An isoleucine on one of the target's helices offers a hydrophobic side chain amid acidic and polar neighbours, and several residues of a 63-residue helical minibinder gather around it. The target is a Lin1244/Lin1753-like N-terminal domain-containing protein from a marine metagenome. All structures and effects on binding described here come from computation, with no experiment behind them.

Target sequence: MKKKTKKGRPRRYDADYFPHYCRPNTPLEIIIDKYGNEGYAFYYRLQELLGRTNGHSYGYDSELKREYFAKATGVDRKKAEMFINFLCELGEIDKKCWKQDSVIWWQNFVDSLEKLYKKRANDLPTYDDVPTYDESQQV

Starting binder: QMDEQEFQDRFGELYRQYGPAERPVIIPLYIKFVNSPEAESPEGREAFLREVREAVERFRASQ

Predicted starting complex, target first:
């Protein structure tokens, strides 16, 4: 059996898991205070979606992407956008990425994946590395 | 100097010490702060924690 070197490993830009700390951070506590279990579920379902998305960003720039987002996070579209905006207000979702590019980027979530990426051939993605969609990302 | 992680730890402790009556006072302050240039400096983070404690004290005194 041929062992791959660290440089010879396939590149990977998605995650099957992320740290879920038992003590909620301040943004999660605020969301639970205001929105209860629906806010709790949105918070983590969004992190699950970002985790399994290559590059850990979510483009919100087509009807299909917006419909899928609402389904994936378990709320209707109007409420999904309210929660995105609230997470922007809380300083979690990057407001500039959201307003300028219609992209959901959550730096604290991406940073939480650091240990996972230490075992990989590629570094933790940055927003500047977020691929605009094209066929090169599918090979 | 108070970095962002220490700030979040200290604010989280403070937030949990207060109850449902005080948290509506604090949440708008937090939102304003995290969207301001002061959130990017250790001095701004220290000043904000003072502001929160003072705002809660004023709220409690008015009850």
């Amino acid at each position: 059996m041929k062992k791959k070197t660290k440089k010879g490993r396939p590149r990977r830009y998605d995650a099957d898991y992320f740290p879920h700390y038992c003590r909620p951070n301040t943004p999660l506590e605020i969301i639970i205070d205001k929105y209860g279990n629906e806010g709790y579920a949105f918070y983590y379902r969004l992190q699950e979606l970002l985790g399994r998305t290559n590059g850990h960003s979510y483009g919100y720039d087509s009807e299909l992407k917006r419909e899928y987002f609402a389904k994936a996070t378990g709320v209707d579209r109007k409420k999904a956008e309210m929660f995105i905006n609230f997470l922007c207000e809380l300083g979690e979702i990057d407001k500039k990425c959201w307003k300028q590019d219609s992209v959901i980027w959550w730096q604290n979530f991406v940073d939480s994946l650091e240990k996972l990426y230490k075992k990989r051939a590629n570094d933790l993605p940055t927003y500047d590395d977020v691929p605009t969609y094209d066929e090169s990302q599918q090979v | 100097q108070m970095d962002e992680q220490e700030f979040q730890d200290r604010f989280g402790e403070l937030y949990r010490q207060y109850g449902p009556a005080e948290r509506p006072v604090i949440i708008p302050l937090y939102i304003k702060f995290v969207n301001s240039p002061e959130a990017e400096s250790p001095e701004g983070r220290e000043a904000f924690l003072r502001e929160v404690r003072e705002a809660v004290e004023r709220f409690r005194a008015s009850q």

That isoleucine is target I30, met by binder Y15, I27 and Y30. Binder F11 and Y30 rest against target T26, and binder Y30, I31 and V34 cover target L90. Binder R16 and R23 form salt bridges with target E29 and D33, respectively. Each trial edits the binder of the best design so far, called the template.

The first trial combines I27F, Y30F and V34A, and the modelled interface deteriorates sharply. No reliable pose emerges. In the template these second-helix residues cover target T26, I30 and L90. Adding bulk at one position while removing a hydroxyl and two methyl groups at the others may spoil that fit.

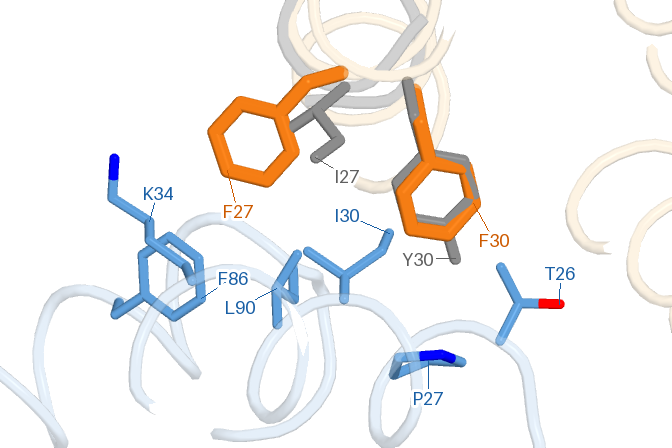
Binder edits Y30F and I27F near target T26, I30 and L90, with old side chains gray, new ones orange and target residues blue. In every panel, a dashed line is a polar contact in that particular model; some don't hold up in repeat predictions, and the text doesn't count them.

R16Y, Y30T and N35W together are predicted to be severely damaging. The variant cannot be placed with confidence. It gives up the charge that pairs with target E29, the ring lying across target T26, I30 and L90, and the amide that hydrogen-bonds to target K95 and the E89 backbone. Any of these losses could matter.

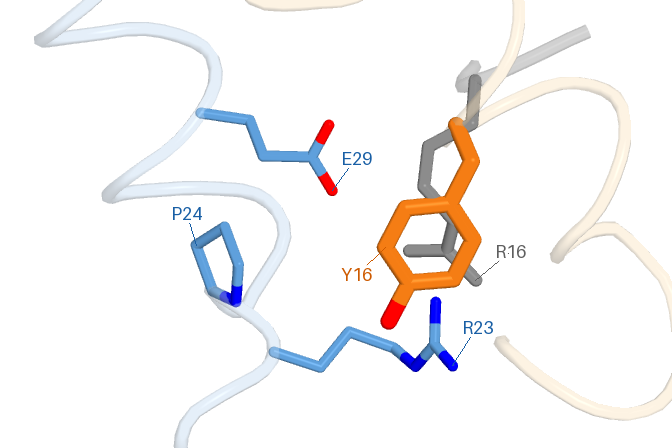
R16Y, laid onto the earlier pose, beside target R23, P24 and E29.

With I27M alone, the design is expected to be a weaker binder. Its pose is uncertain, so new contacts cannot be read. The branched isoleucine packs against target I30, and the more flexible methionine, although also hydrophobic, may fill that space less snugly.

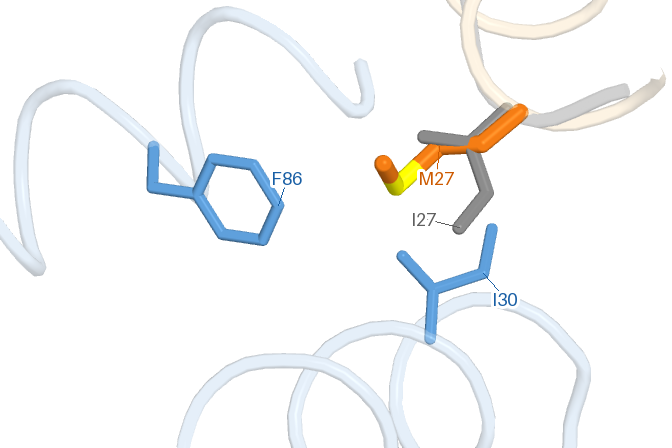
I27M with target I30 and F86.

The next trial introduces G19P, and the modelled interface improves. Neither residue makes steady contact with the target, so contacts do not explain the gain. Proline restricts the backbone far more than glycine and may steady the loop between the binder's first two helices. G19P enters the template.

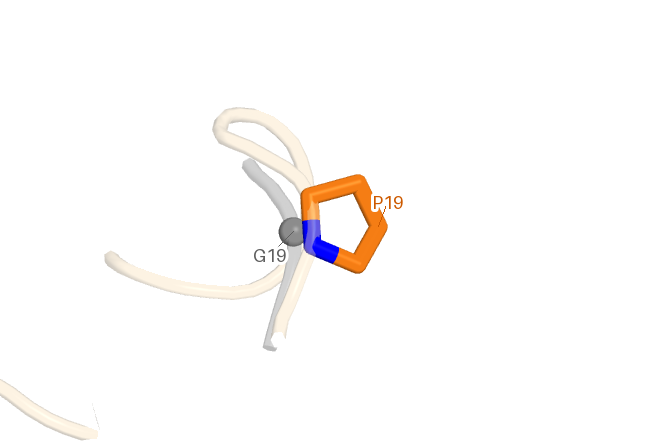
G19P, with no target residue close enough to be drawn.

Combining F11V, G12A and R23L gives what is expected to be a much weaker binder. No dependable pose is found. Valine has less reach than the phenylalanine resting on target T26, alanine adds bulk where glycine only grazes that residue, and leucine cannot keep the salt bridge to target D33. Their effects cannot be separated.

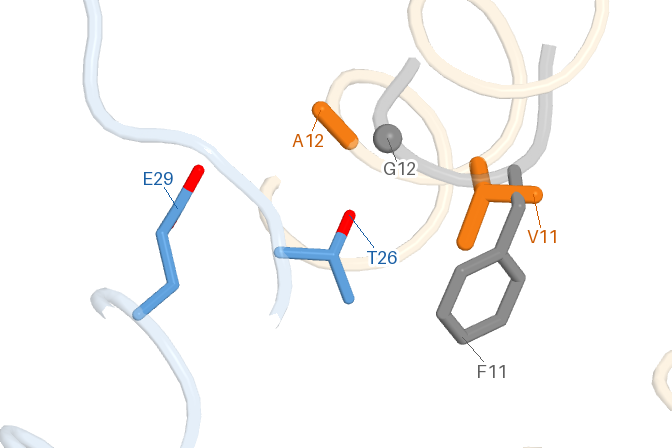
G12A and F11V near target T26 and E29.

F11R, P24Q and E46R are predicted to be highly advantageous as a set. Binder R11 retains the packing against target T26 and adds a hydrogen bond to it, plausibly suiting a threonine, which has both methyl and hydroxyl groups. Binder positions 24 and 46 have no steady target contact before or after, but could act through the fold or overall charge, so no single edit earns the credit. All three join the template.

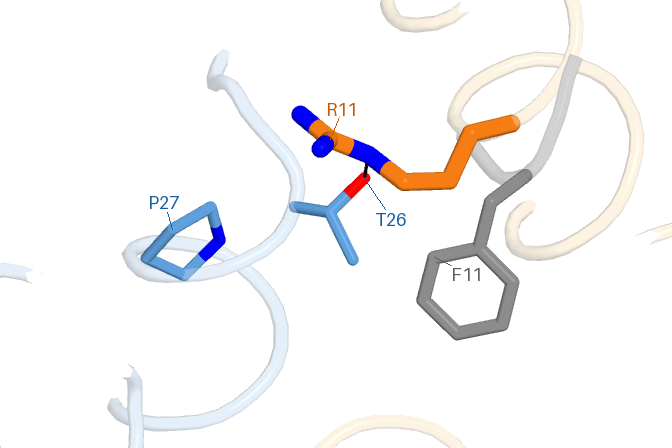
F11R beside target T26 and P27.

Under I27V, I31W and N35H, the modelled interface deteriorates badly. The binder's placement becomes uncertain. Valine shortens the side chain facing target I30, tryptophan may crowd target L90, and histidine may miss the hydrogen bonds that asparagine makes to target K95 and the E89 backbone.

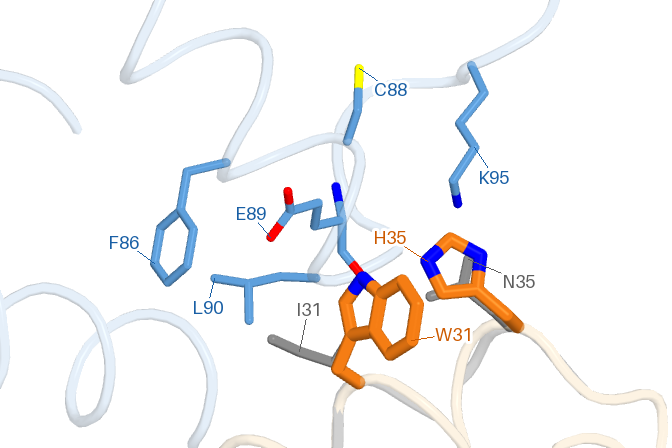
I31W and N35H, laid onto the earlier pose, near target F86, E89, L90 and K95.

The single edit Y15K is predicted to be very damaging. It yields no trustworthy pose. The tyrosine packs against target E29, I30 and D33 and hydrogen-bonds to D33. Lysine might seem a natural partner for two acidic residues, but its charge apparently cannot replace a ring bearing a well-placed hydroxyl.

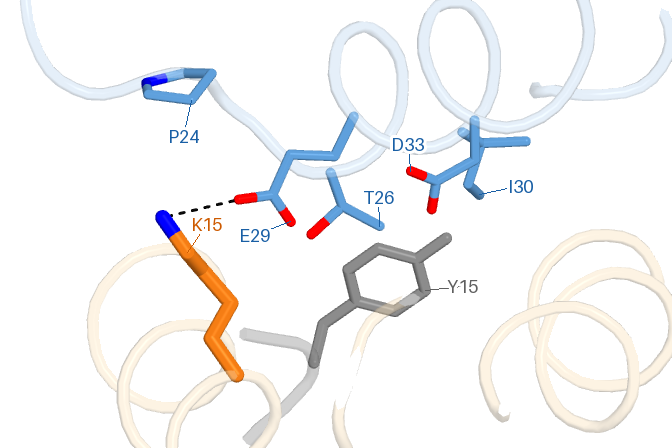
Y15K among target T26, E29, I30 and D33.

R16F is expected to make a far weaker binder. The phenylalanine packs on target P24 and E29 but cannot form the arginine's salt bridge with E29. Binder D9 gains a salt bridge with target R23, and binder R11 now hydrogen-bonds to target T26 through its backbone instead. The charge pair with E29 seems worth more than relief from the repulsion between binder R16 and target R23.

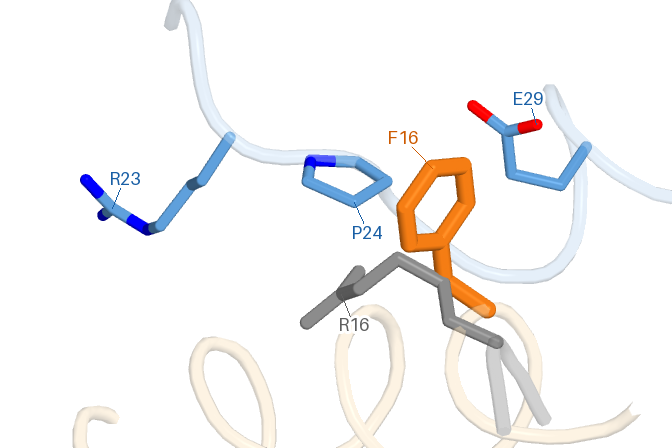
R16F with target R23, P24 and E29.

A trial of I27S brings a steep deterioration of the modelled interface. No pose is well supported. Small, polar serine probably leaves target I30 poorly covered. Taken with the methionine result, this suggests that both the hydrophobicity and the shape of isoleucine count.

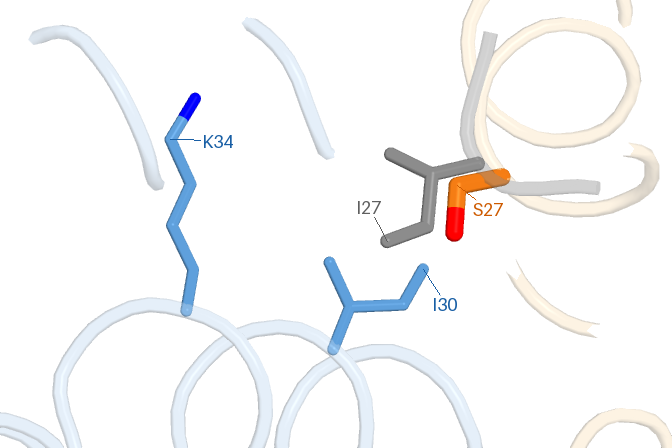
I27S near target I30 and K34.

R16Q is predicted to be strongly damaging. Glutamine touches only target P24, losing both the packing and the salt bridge with E29, and binder R11 again switches to a backbone hydrogen bond with target T26. An aromatic and a neutral polar replacement both fall short, which points to a need for arginine's charge and reach.

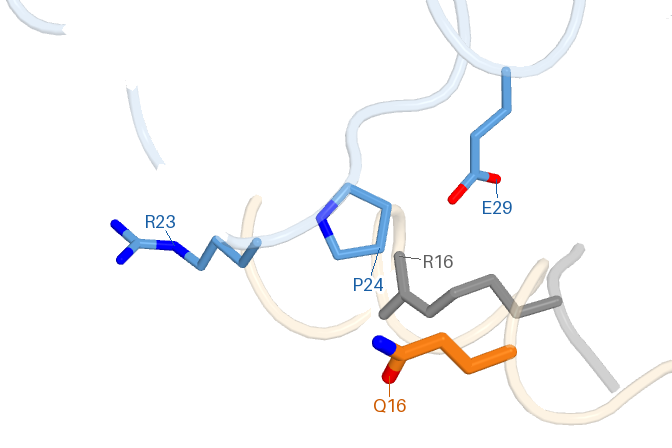
R16Q beside target R23, P24 and E29.

With R11K, I27M and V34N, a much weaker binder is expected. Lysine loses steady contact with target T26, while methionine spreads across target I30, D33 and K34. Asparagine packs on target L90 and hydrogen-bonds to its backbone, but binder Y30 and I31 lose contact with that leucine, I31 moving to target F86. The new contacts apparently do not repay the losses at T26 and L90.

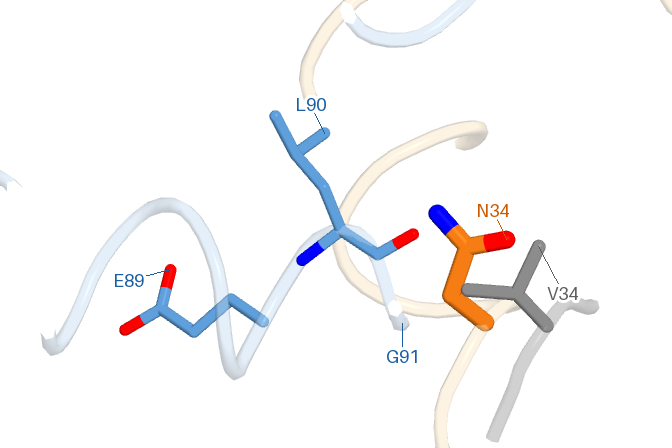
V34N with target E89, L90 and G91.

The modelled interface deteriorates greatly with R11F, Y15L and I27F. The docking arrangement is left unresolved. Phenylalanine at binder position 11 and leucine at 15 lack the polar groups that hydrogen-bond to target T26 and D33, and a larger ring now faces target I30. More hydrophobic side chains do not in themselves seem to suit this partly polar site.

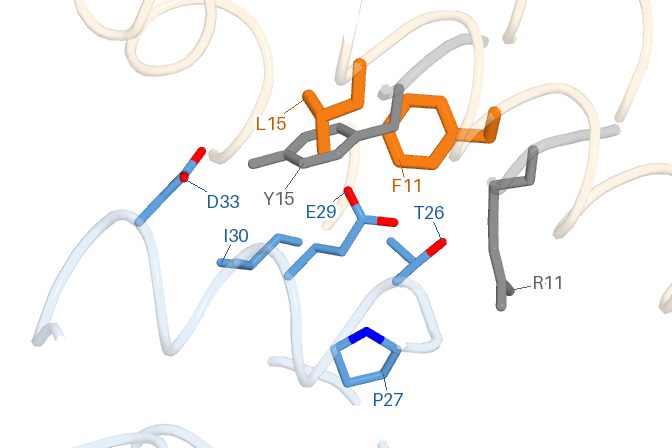
Y15L and R11F near target T26, E29, I30 and D33.

Y15K, I27V and I31H are together predicted to be heavily damaging. The binder adopts a different pose, with lysine making no steady contact and valine lying against target Y127 and D128. Histidine packs on target S57, V103, Y127 and V130, hydrogen-bonding to S57 and the Y127 backbone. These contacts more likely reflect loss of the original site than a useful alternative.

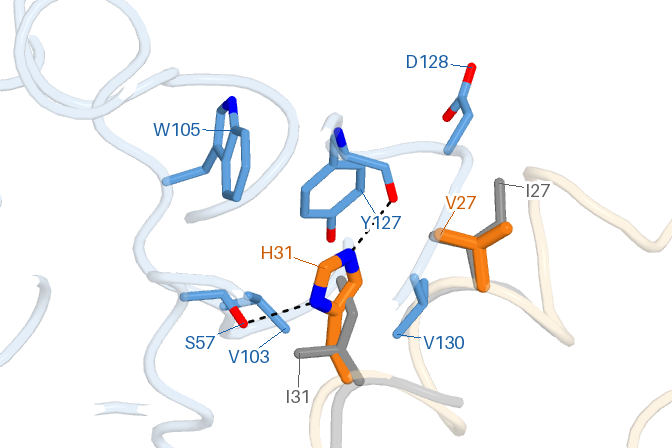
I31H and I27V near target S57, V103, Y127 and D128, with the old binder laid onto the new pose.

The combination R11Q, I27F and N35A is expected to bind far more weakly. Glutamine still touches target T26 but makes no hydrogen bond, and alanine abandons both bonds to target K95 and the E89 backbone. Phenylalanine reaches target F86 as well as I30, and binder R16 gains a hydrogen bond to the target P24 backbone. The lost polar contacts may outweigh these gains, though the ring could itself fit poorly.

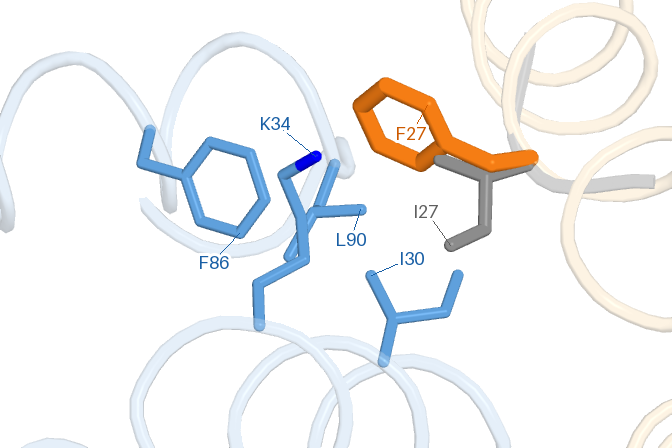
I27F among target I30, K34, F86 and L90.

I31L causes a large deterioration of the modelled interface. Leucine keeps the contact with target L90 and adds E89, and binder V34 reaches target G91. Farther away, binder R11 trades its packing and hydrogen bond at target T26 for a backbone hydrogen bond and a salt bridge with target E92, while binder R16 stops packing on target E29. Moving one branch of a side chain may thus shift the seating of the whole binder.

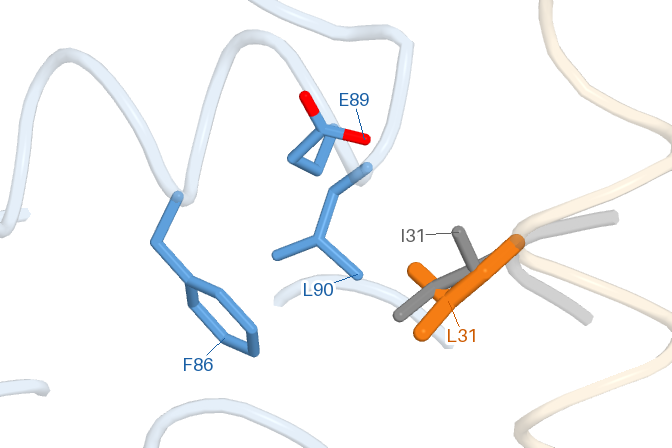
I31L with target F86, E89 and L90.

For R16L, R23S and Y30I, the predicted damage is severe. No convincing pose remains. The edits remove the arginines that pair with target E29 and D33, along with the ring spanning target T26, P27, I30 and L90, so charge pairing and packing probably suffer together.

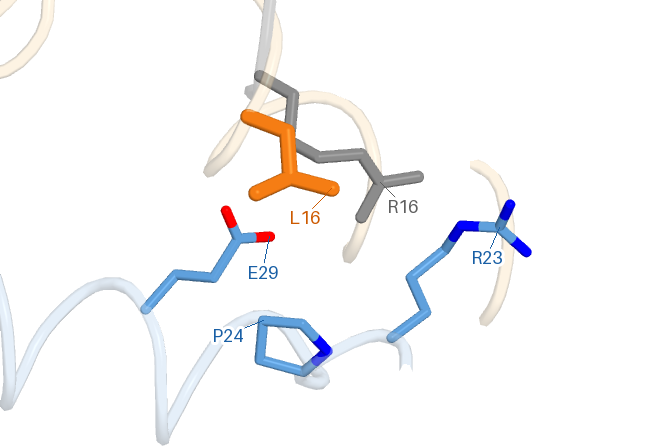
R16L, laid onto the earlier pose, near target R23, P24 and E29.

Y15W gives a design expected to be a much weaker binder. Tryptophan still packs on target E29 and I30 but loses both the packing and the hydrogen bond with D33. Since lysine also does poorly here, the position seems to need tyrosine's particular pairing of ring and hydroxyl.

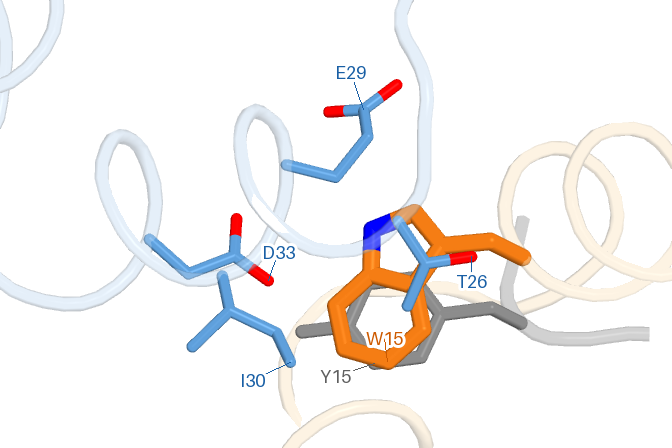
Y15W beside target T26, E29, I30 and D33.

The best design overall carries F11R, G19P, P24Q and E46R. It has a confidently modelled interface and is predicted to be a much stronger binder than the starting design.

Final binder: QMDEQEFQDRRGELYRQYPPAERQVIIPLYIKFVNSPEAESPEGRRAFLREVREAVERFRASQ

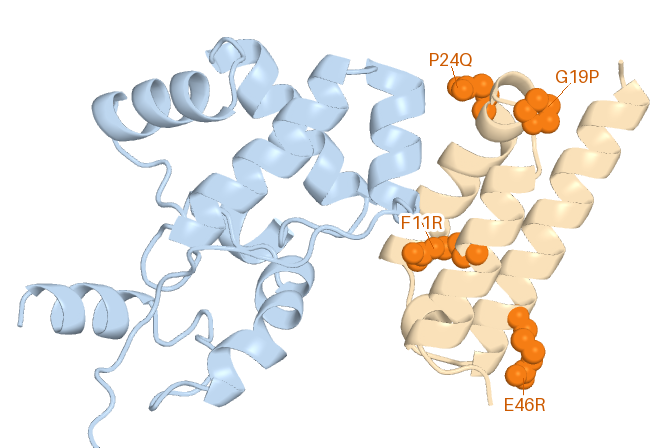
The final complex, with the target pale blue, the binder pale orange and side chains that differ from the start as orange spheres.

The predictions favor a closely fitted hydrophobic centre: isoleucine at binder position 27 against target I30, isoleucine at 31 and valine at 34 against target L90, and tyrosine at 30 spanning both. Around it they favor polar side chains with specific partners: binder Y15 and R23 for target D33, R16 for E29, R11 for T26, and N35 for K95 and the E89 backbone. The evidence is firmest at binder positions 15, 16, 27 and 31, since 11, 23, 30, 34 and 35 change only alongside other edits. Away from the interface, proline is favored at binder position 19. The predictions argue against neutralizing binder R16, giving up the tyrosine hydroxyl at D33, or reshaping the two isoleucines, even with substitutes as similar as leucine or methionine.